Researcher: This site mixes oily rings and hydrocarbon side chains with acidic groups, so a binder must cover the first without stranding the second. The target is an SMP-LTD domain-containing protein from Hamiltosporidium, and the binder is a nanobody.

Target sequence: MKITEYTTGYLIPIKISIPLFSFETKFVYNIKSSLNLETFIDILLVEFKSSITRRTIKESSLKNVKELLKYQISHQIHYFNSLINNPRIRDTSYDVPLIISIEKESISIKENIVLPSFINYEIEIFCNDFCIENNVSTEFSGEMSFSLREQIMCFFANISQEMSENTSNVS

Starting nanobody: QVQLVESGGGLVQAEGSLRLSCLVSGDRFSRSLLGWYRQAPGKQREFVARISSGGETGYADSVRGRFTISKDNSKKTLYLQMGSLQPEDTAVYYCRLVSHRNYWGQGTQVTVSS

The predicted pose of the binder on its target:
């Protein structure tokens, strides 16, 4: 399914954790695909069910897990959307220090790079090109793109926190 | 592998217009994030405008409404249409293809006289 051109810059890294069931997962979510939220939840429920070792789970517990997934996803969507739409982040190009790290079997690549913060719109294309240029299987581009998106969001969060701390700090 | 060549700079009077071009070699033009930056004497290089592979644009506050970034995939050329130019726009303008290999042009001088 083709994603519209102006939605590519709205991909955010989502992390899910349900410690009671030792369930953790992560994925990239398109903020503008609100119609797809229920689809993501259903996919996560299938992944959750396959990750537990018990034969059965109560319907009430499964319903509670579904509500927790919806809550965690919605909370992160709101948080990341507020960061991306902050004028100081949206309208300013920052040089973001990033680490590319691929550590699999016979492959070990670690590179420190600096990219403009607006690369956020094209991270998946960047990662695919990086894999091709370095003779690495493009199956790793997904992990790389998630990692780079996390690093960029952390950079944005630190900028936002620094501004708040500078305003509220008593020195 | 990738080379970028700016052109179209020059001397122009305030309130004038100028169109910069950037010819990009190689196969990556249409799928790459492209941008214009500028550097005035004694200042750091600053962001001016960007255009995504899909055509989404963004601008620095100082140029929004006066400058327009565009591209022509068939000619592998990036453009910056600059209008309502002011002396503060005087700088060397650089085009960039965003990559981990840092592809920059050599720059073209724009000078706006008062």
């Amino acid at each position: 399914m083709k994603i519209t051109e102006y939605t590519t810059g709205y991909l955010i890294p989502i992390k899910i954790s349900i410690p009671l069931f030792s369930f953790e997962t992560k994925f990239v979510y398109n903020i503008k695909s609100s119609l797809n939220l229920e689809t993501f939840i259903d996919i996560l429920l299938v992944e959750f069910k396959s990750s537990i070792t018990r034969r059965t789970i109560k319907e009430s517990s499964l319903k509670n897990v579904k509500e927790l997934l919806k809550y965690q996803i919605s909370h992160q969507i709101h948080y990341f959307n507020s960061l991306i739409n902050n004028p100081r982040i949206r309208d300013t190009s920052y040089d973001v220090p990033l680490i590319i790290s691929i550590e699999k079997e016979s492959i070990s690549i670690k590179e420190n790079i600096v990219l403009p913060s607006f690369i956020n719109y094209e991270i998946e294309i960047f990662c695919n090109d990086f894999c091709i240029e370095n003779n690495v299987s493009t199956e790793f581009s997904g992990e790389m793109s998630f990692s780079l998106r996390e690093q960029i969001m952390c950079f944005f969060a630190n900028i936002s926190q620094e501004m708040s701390e500078n305003t509220s700090n008593v020195s | 592998q990738v080379q970028l060549v700016e052109s179209g700079g020059g001397l122009v009077q305030a309130e004038g217009s100028l169109r910069l071009s950037c010819l990009v070699s190689g196969d990556r033009f249409s799928r790459s994030l492209l941008g214009w930056y500028r550097q005035a004497p004694g200042k750091q290089r600053e962001f001016v405008a960007r255009i995504s592979s899909g055509g989404e644009t963004g601008y620095a506050d100082s140029v929004r409404g006066r400058f327009t970034i565009s591209k022509d995939n068939s000619k592998k050329t990036l453009y910056l249409q600059m209008g309502s130019l002011q002396p503060e726009d005087t700088a060397v303008y650089y085009c960039r293809l965003v990559s981990h290999r840092n592809y920059w042009g050599q720059g073209t001088q724009v000078t706006v006289s008062s």

Modeller: All structures and outcomes here are computed predictions, not measurements. Numbering runs sequentially along each chain, and mutations are always the binder's.

Researcher: What comes of E to K at position 56 with H to D at position 100?

Modeller: They are predicted to weaken binding greatly, leaving no reliable pose. In CDR3, H100 lies against target F126, F130 and E133, where an aspartate might repel the glutamate.

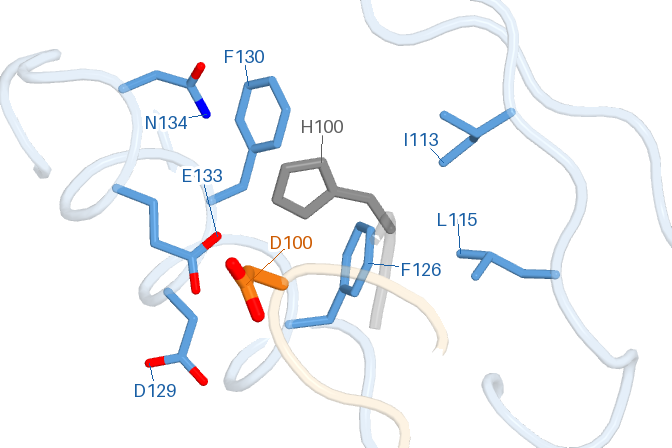
H to D at position 100, overlaid on the earlier pose, with the old side chain gray, the new orange, and target residues including F126, F130 and E133 blue. Dashes in these pictures mark polar contacts in a single prediction; the description keeps to bonds found in a majority of the models.

Researcher: And R to D at position 50 with V to F at position 98?

Modeller: Binding is predicted to weaken sharply, and placement becomes uncertain. R50 in CDR2 originally meets target F118 and Y121, and V98 in CDR3 meets target P116. Charge reversal or added bulk could disrupt this.

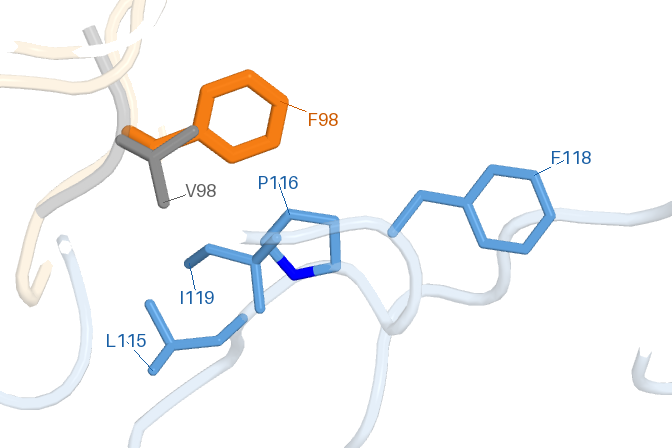
V to F at position 98, with target P116 and F118.

Researcher: Y to H at position 59 with R to T at position 96?

Modeller: These are also predicted to weaken binding greatly, with no dependable pose. Y59 only grazes target D91, so shortening R96, which rests on target P116, seems the likelier cause.

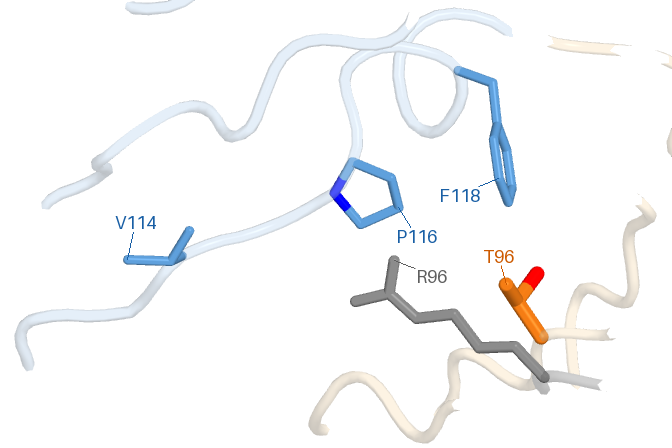
R to T at position 96, with target V114, P116 and F118.

Researcher: S to T at position 52 with S to V at position 99?

Modeller: Predicted binding is essentially unchanged, so the start remains the working design. V99 gains contact with target D129 while T52 loosens from target E122, perhaps an even trade.

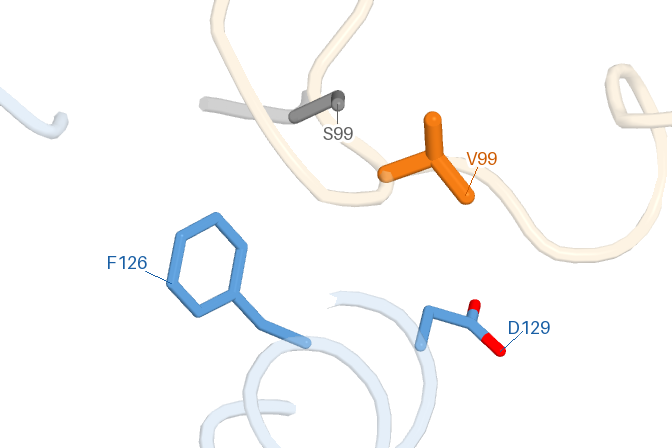
S to V at position 99, with target F126 and D129.

Researcher: What about S to H at position 52 with N to D at position 102?

Modeller: This pair is predicted to strengthen binding and enters the working design. Serine simply touches target E122, whereas histidine hydrogen-bonds to it and reaches target F118; a polar ring plausibly suits both neighbours. Position 102 still only skims target V114, though binder R96 gains a salt bridge to target D95.

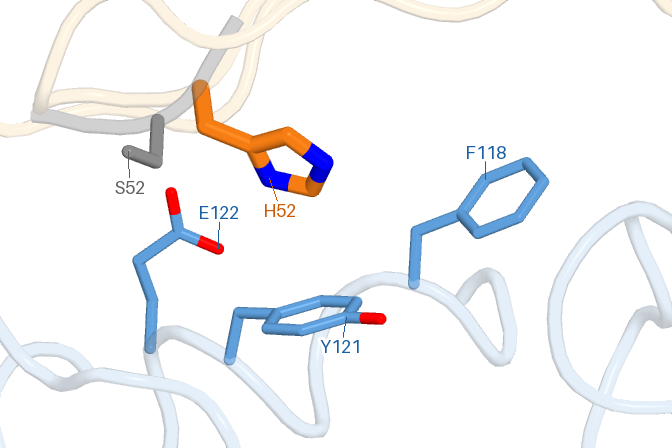
S to H at position 52, with target F118, Y121 and E122.

Researcher: V to A at position 98 with D to I at position 102?

Modeller: The design is predicted to weaken binding severely and has no convincing pose. Alanine may be too small to cover target P116 as valine does, though losing D102 could also matter.

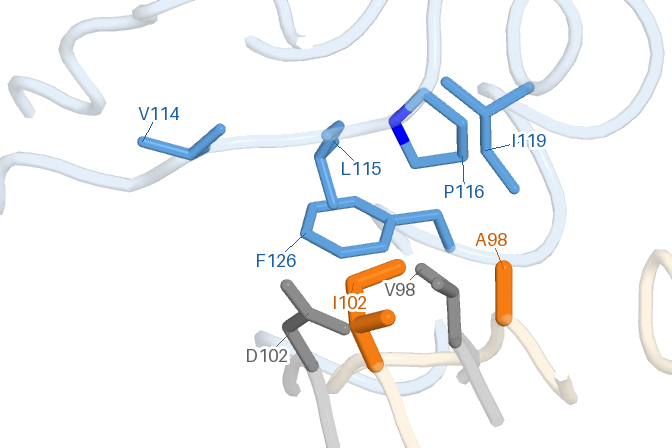
V to A at position 98 and D to I at position 102, with target V114 and P116.

Researcher: S to R at position 53 with S to N at position 99?

Modeller: They are predicted to weaken binding. R53 keeps the backbone hydrogen bond to target E122 and reaches target I125, but gives up serine's additional hydrogen bond. Binder R28 also loses its salt bridge to target D129, while position 99 stays peripheral.

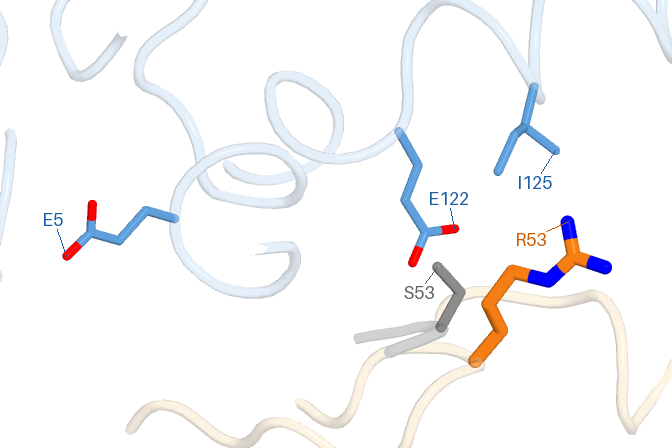
S to R at position 53, with target E122 and I125.

Researcher: R to Y at position 50 with D to N at position 102?

Modeller: Binding is predicted to weaken. Tyrosine still contacts target F118, but the nanobody shifts, N102 leaves target V114, and links to target S93 and D95 disappear, which may explain the cost.

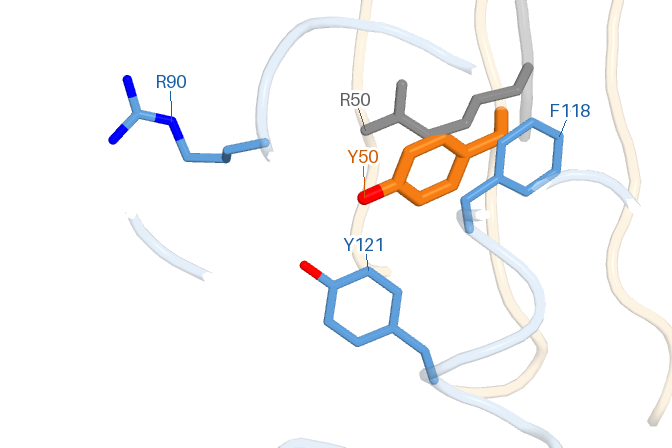
R to Y at position 50, with target R90, F118 and Y121.

Researcher: How about G to P at position 54 with V to T at position 98?

Modeller: Together they are predicted to weaken binding greatly. T98 retains target P116 and adds target I119, but brings a hydroxyl among oily groups. Proline may strain CDR2, where S53 loses a hydrogen bond to target E122.

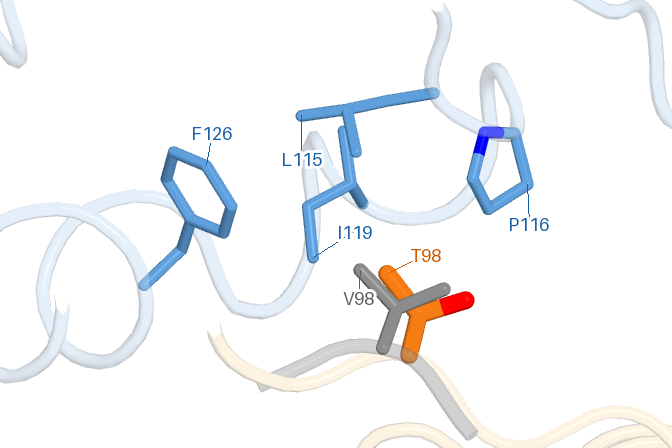
V to T at position 98, with target P116 and I119.

Researcher: R to S at position 101 with D to P at position 102?

Modeller: These are predicted to weaken binding sharply, with no trustworthy placement. The original residues only brush target F126 and V114, so contacts explain little; proline might distort CDR3.

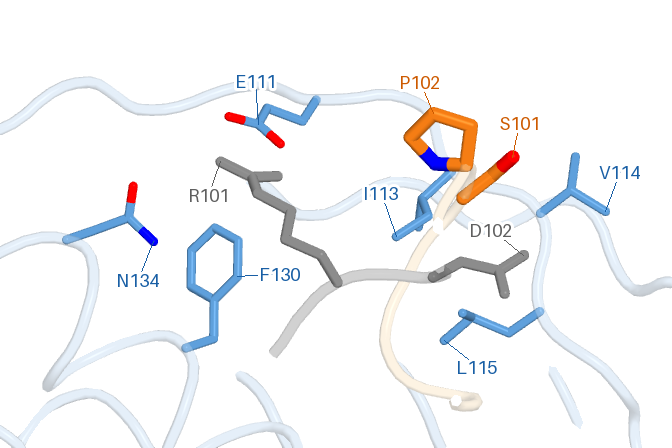
R to S at position 101 and D to P at position 102, overlaid on the earlier pose, with target V114 and F130.

Researcher: R to K at position 50 with T to R at position 57?

Modeller: The mutations are predicted to strengthen binding, and both carry forward. Lysine lies against target F118 as arginine does, and position 57 has no lasting contact before or after. The contacts leave this gain unexplained.

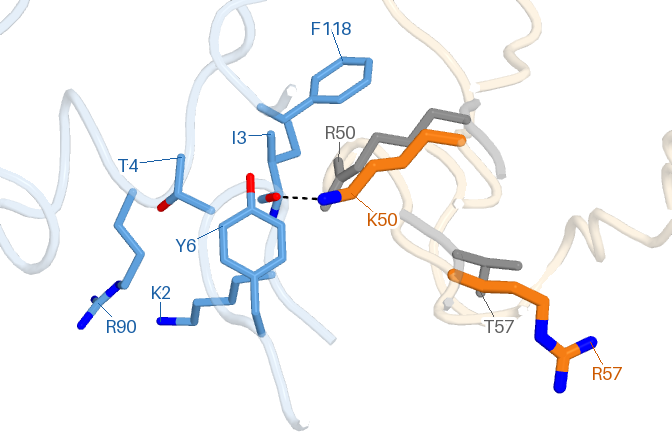
R to K at position 50 and T to R at position 57, with target I3, T4 and F118.

Researcher: R to K at position 31 with L to M at position 33?

Modeller: These CDR1 mutations are predicted to weaken binding greatly. K31 loses arginine's salt bridge to target D129 and most contact with target I125, perhaps for lack of reach. M33 exchanges target I119 for P116.

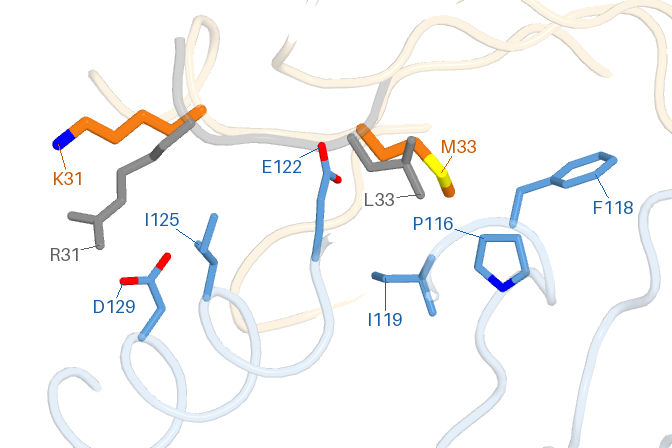
R to K at position 31 and L to M at position 33, with target F118, I125 and D129.

Researcher: E to S at position 56 with V to Y at position 98?

Modeller: Binding is predicted to weaken steeply, despite added contacts from binder H100. Serine loses glutamate's hydrogen bond to target T8. Y98 spans target P116 and F118, possibly crowding binder R96 and H52, which lose those respective contacts.

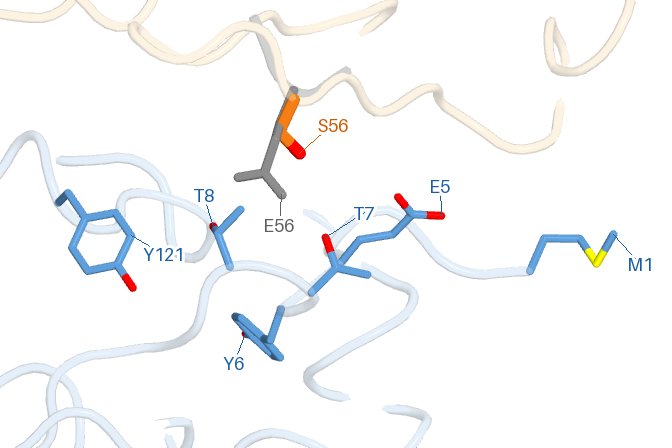
E to S at position 56, with target Y6, T8 and Y121.

Researcher: And K to R at position 50 with H to S at position 52?

Modeller: Restoring these starting residues is predicted to weaken binding greatly. Position 50 keeps touching target F118, but serine loses both that ring and the hydrogen bond to target E122. This suggests histidine matters, without isolating it.

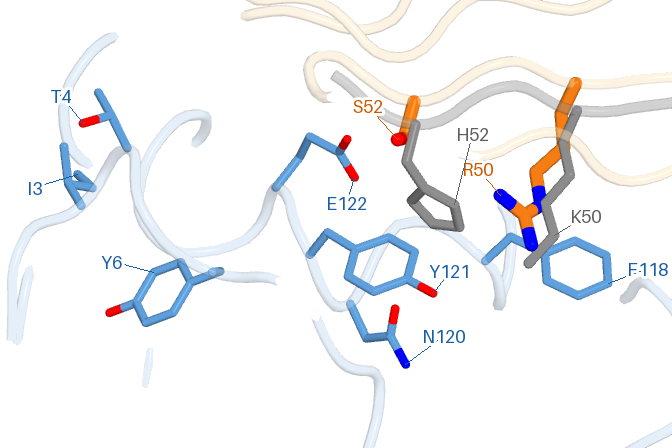
K to R at position 50 and H to S at position 52, with target F118 and E122.

Researcher: S to V at position 53 with V to I at position 98?

Modeller: They are predicted to strengthen binding and join the working design. V53 keeps the backbone hydrogen bond to target E122 and now nestles against that residue. I98 extends from target P116 to L115, plausibly filling oily space without crowding it.

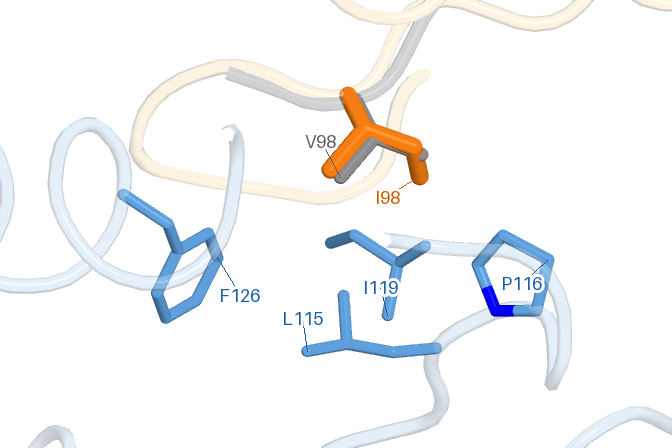
V to I at position 98, with target L115 and P116.

Researcher: R to W at position 28 with S to M at position 99?

Modeller: This pair is predicted to weaken binding severely, leaving the pose unresolved. Tryptophan cannot replace R28's salt bridge to target D129, and methionine adds bulk where serine only grazes target F126.

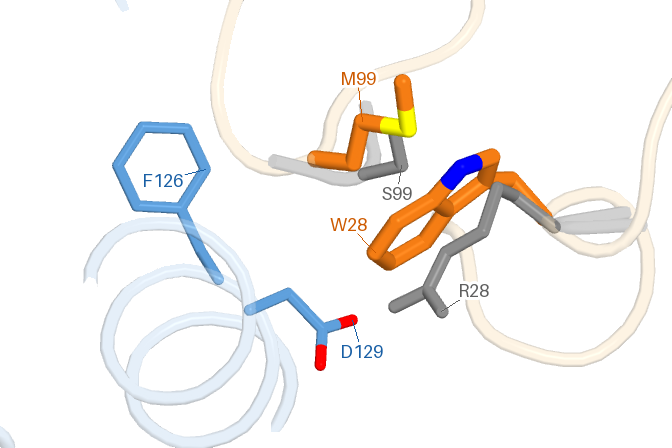
R to W at position 28 and S to M at position 99, overlaid on the earlier pose, with target F126 and D129.

Researcher: Which design is best overall?

Modeller: The working design carrying K50, H52, V53, R57, I98 and D102, which together are predicted to strengthen binding greatly over the start.

Final sequence: QVQLVESGGGLVQAEGSLRLSCLVSGDRFSRSLLGWYRQAPGKQREFVAKIHVGGERGYADSVRGRFTISKDNSKKTLYLQMGSLQPEDTAVYYCRLISHRDYWGQGTQVTVSS

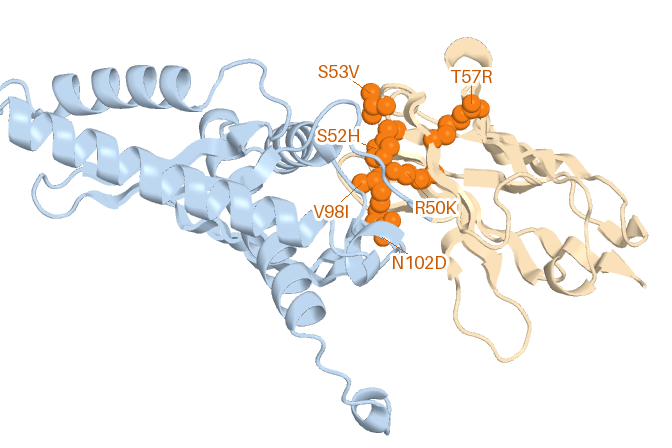
The whole final complex, target pale blue and binder pale orange, with side chains that differ from the start as orange spheres.

Researcher: What does this target want from a binder?

Modeller: The predictions favor hydrophobic cover for target L115, P116, F118 and I119, supplied by binder L33, F47 and a medium-sized aliphatic residue at 98. Around that patch, they favor binder arginines at 28 and 31 for target D129 and at 96 for target D95, with binder H100 against target D129 and E133. In CDR2, they favor lysine at 50 against target F118, histidine at 52 spanning target F118 and E122, and valine at 53 beside that glutamate.

Because the mutations come in pairs, individual preferences remain inferences. Still, the predictions argue against tiny, polar or aromatic residues at binder position 98, aspartate at 50 or 100, proline at 54 or 102, and replacing the arginines that face the target's acids.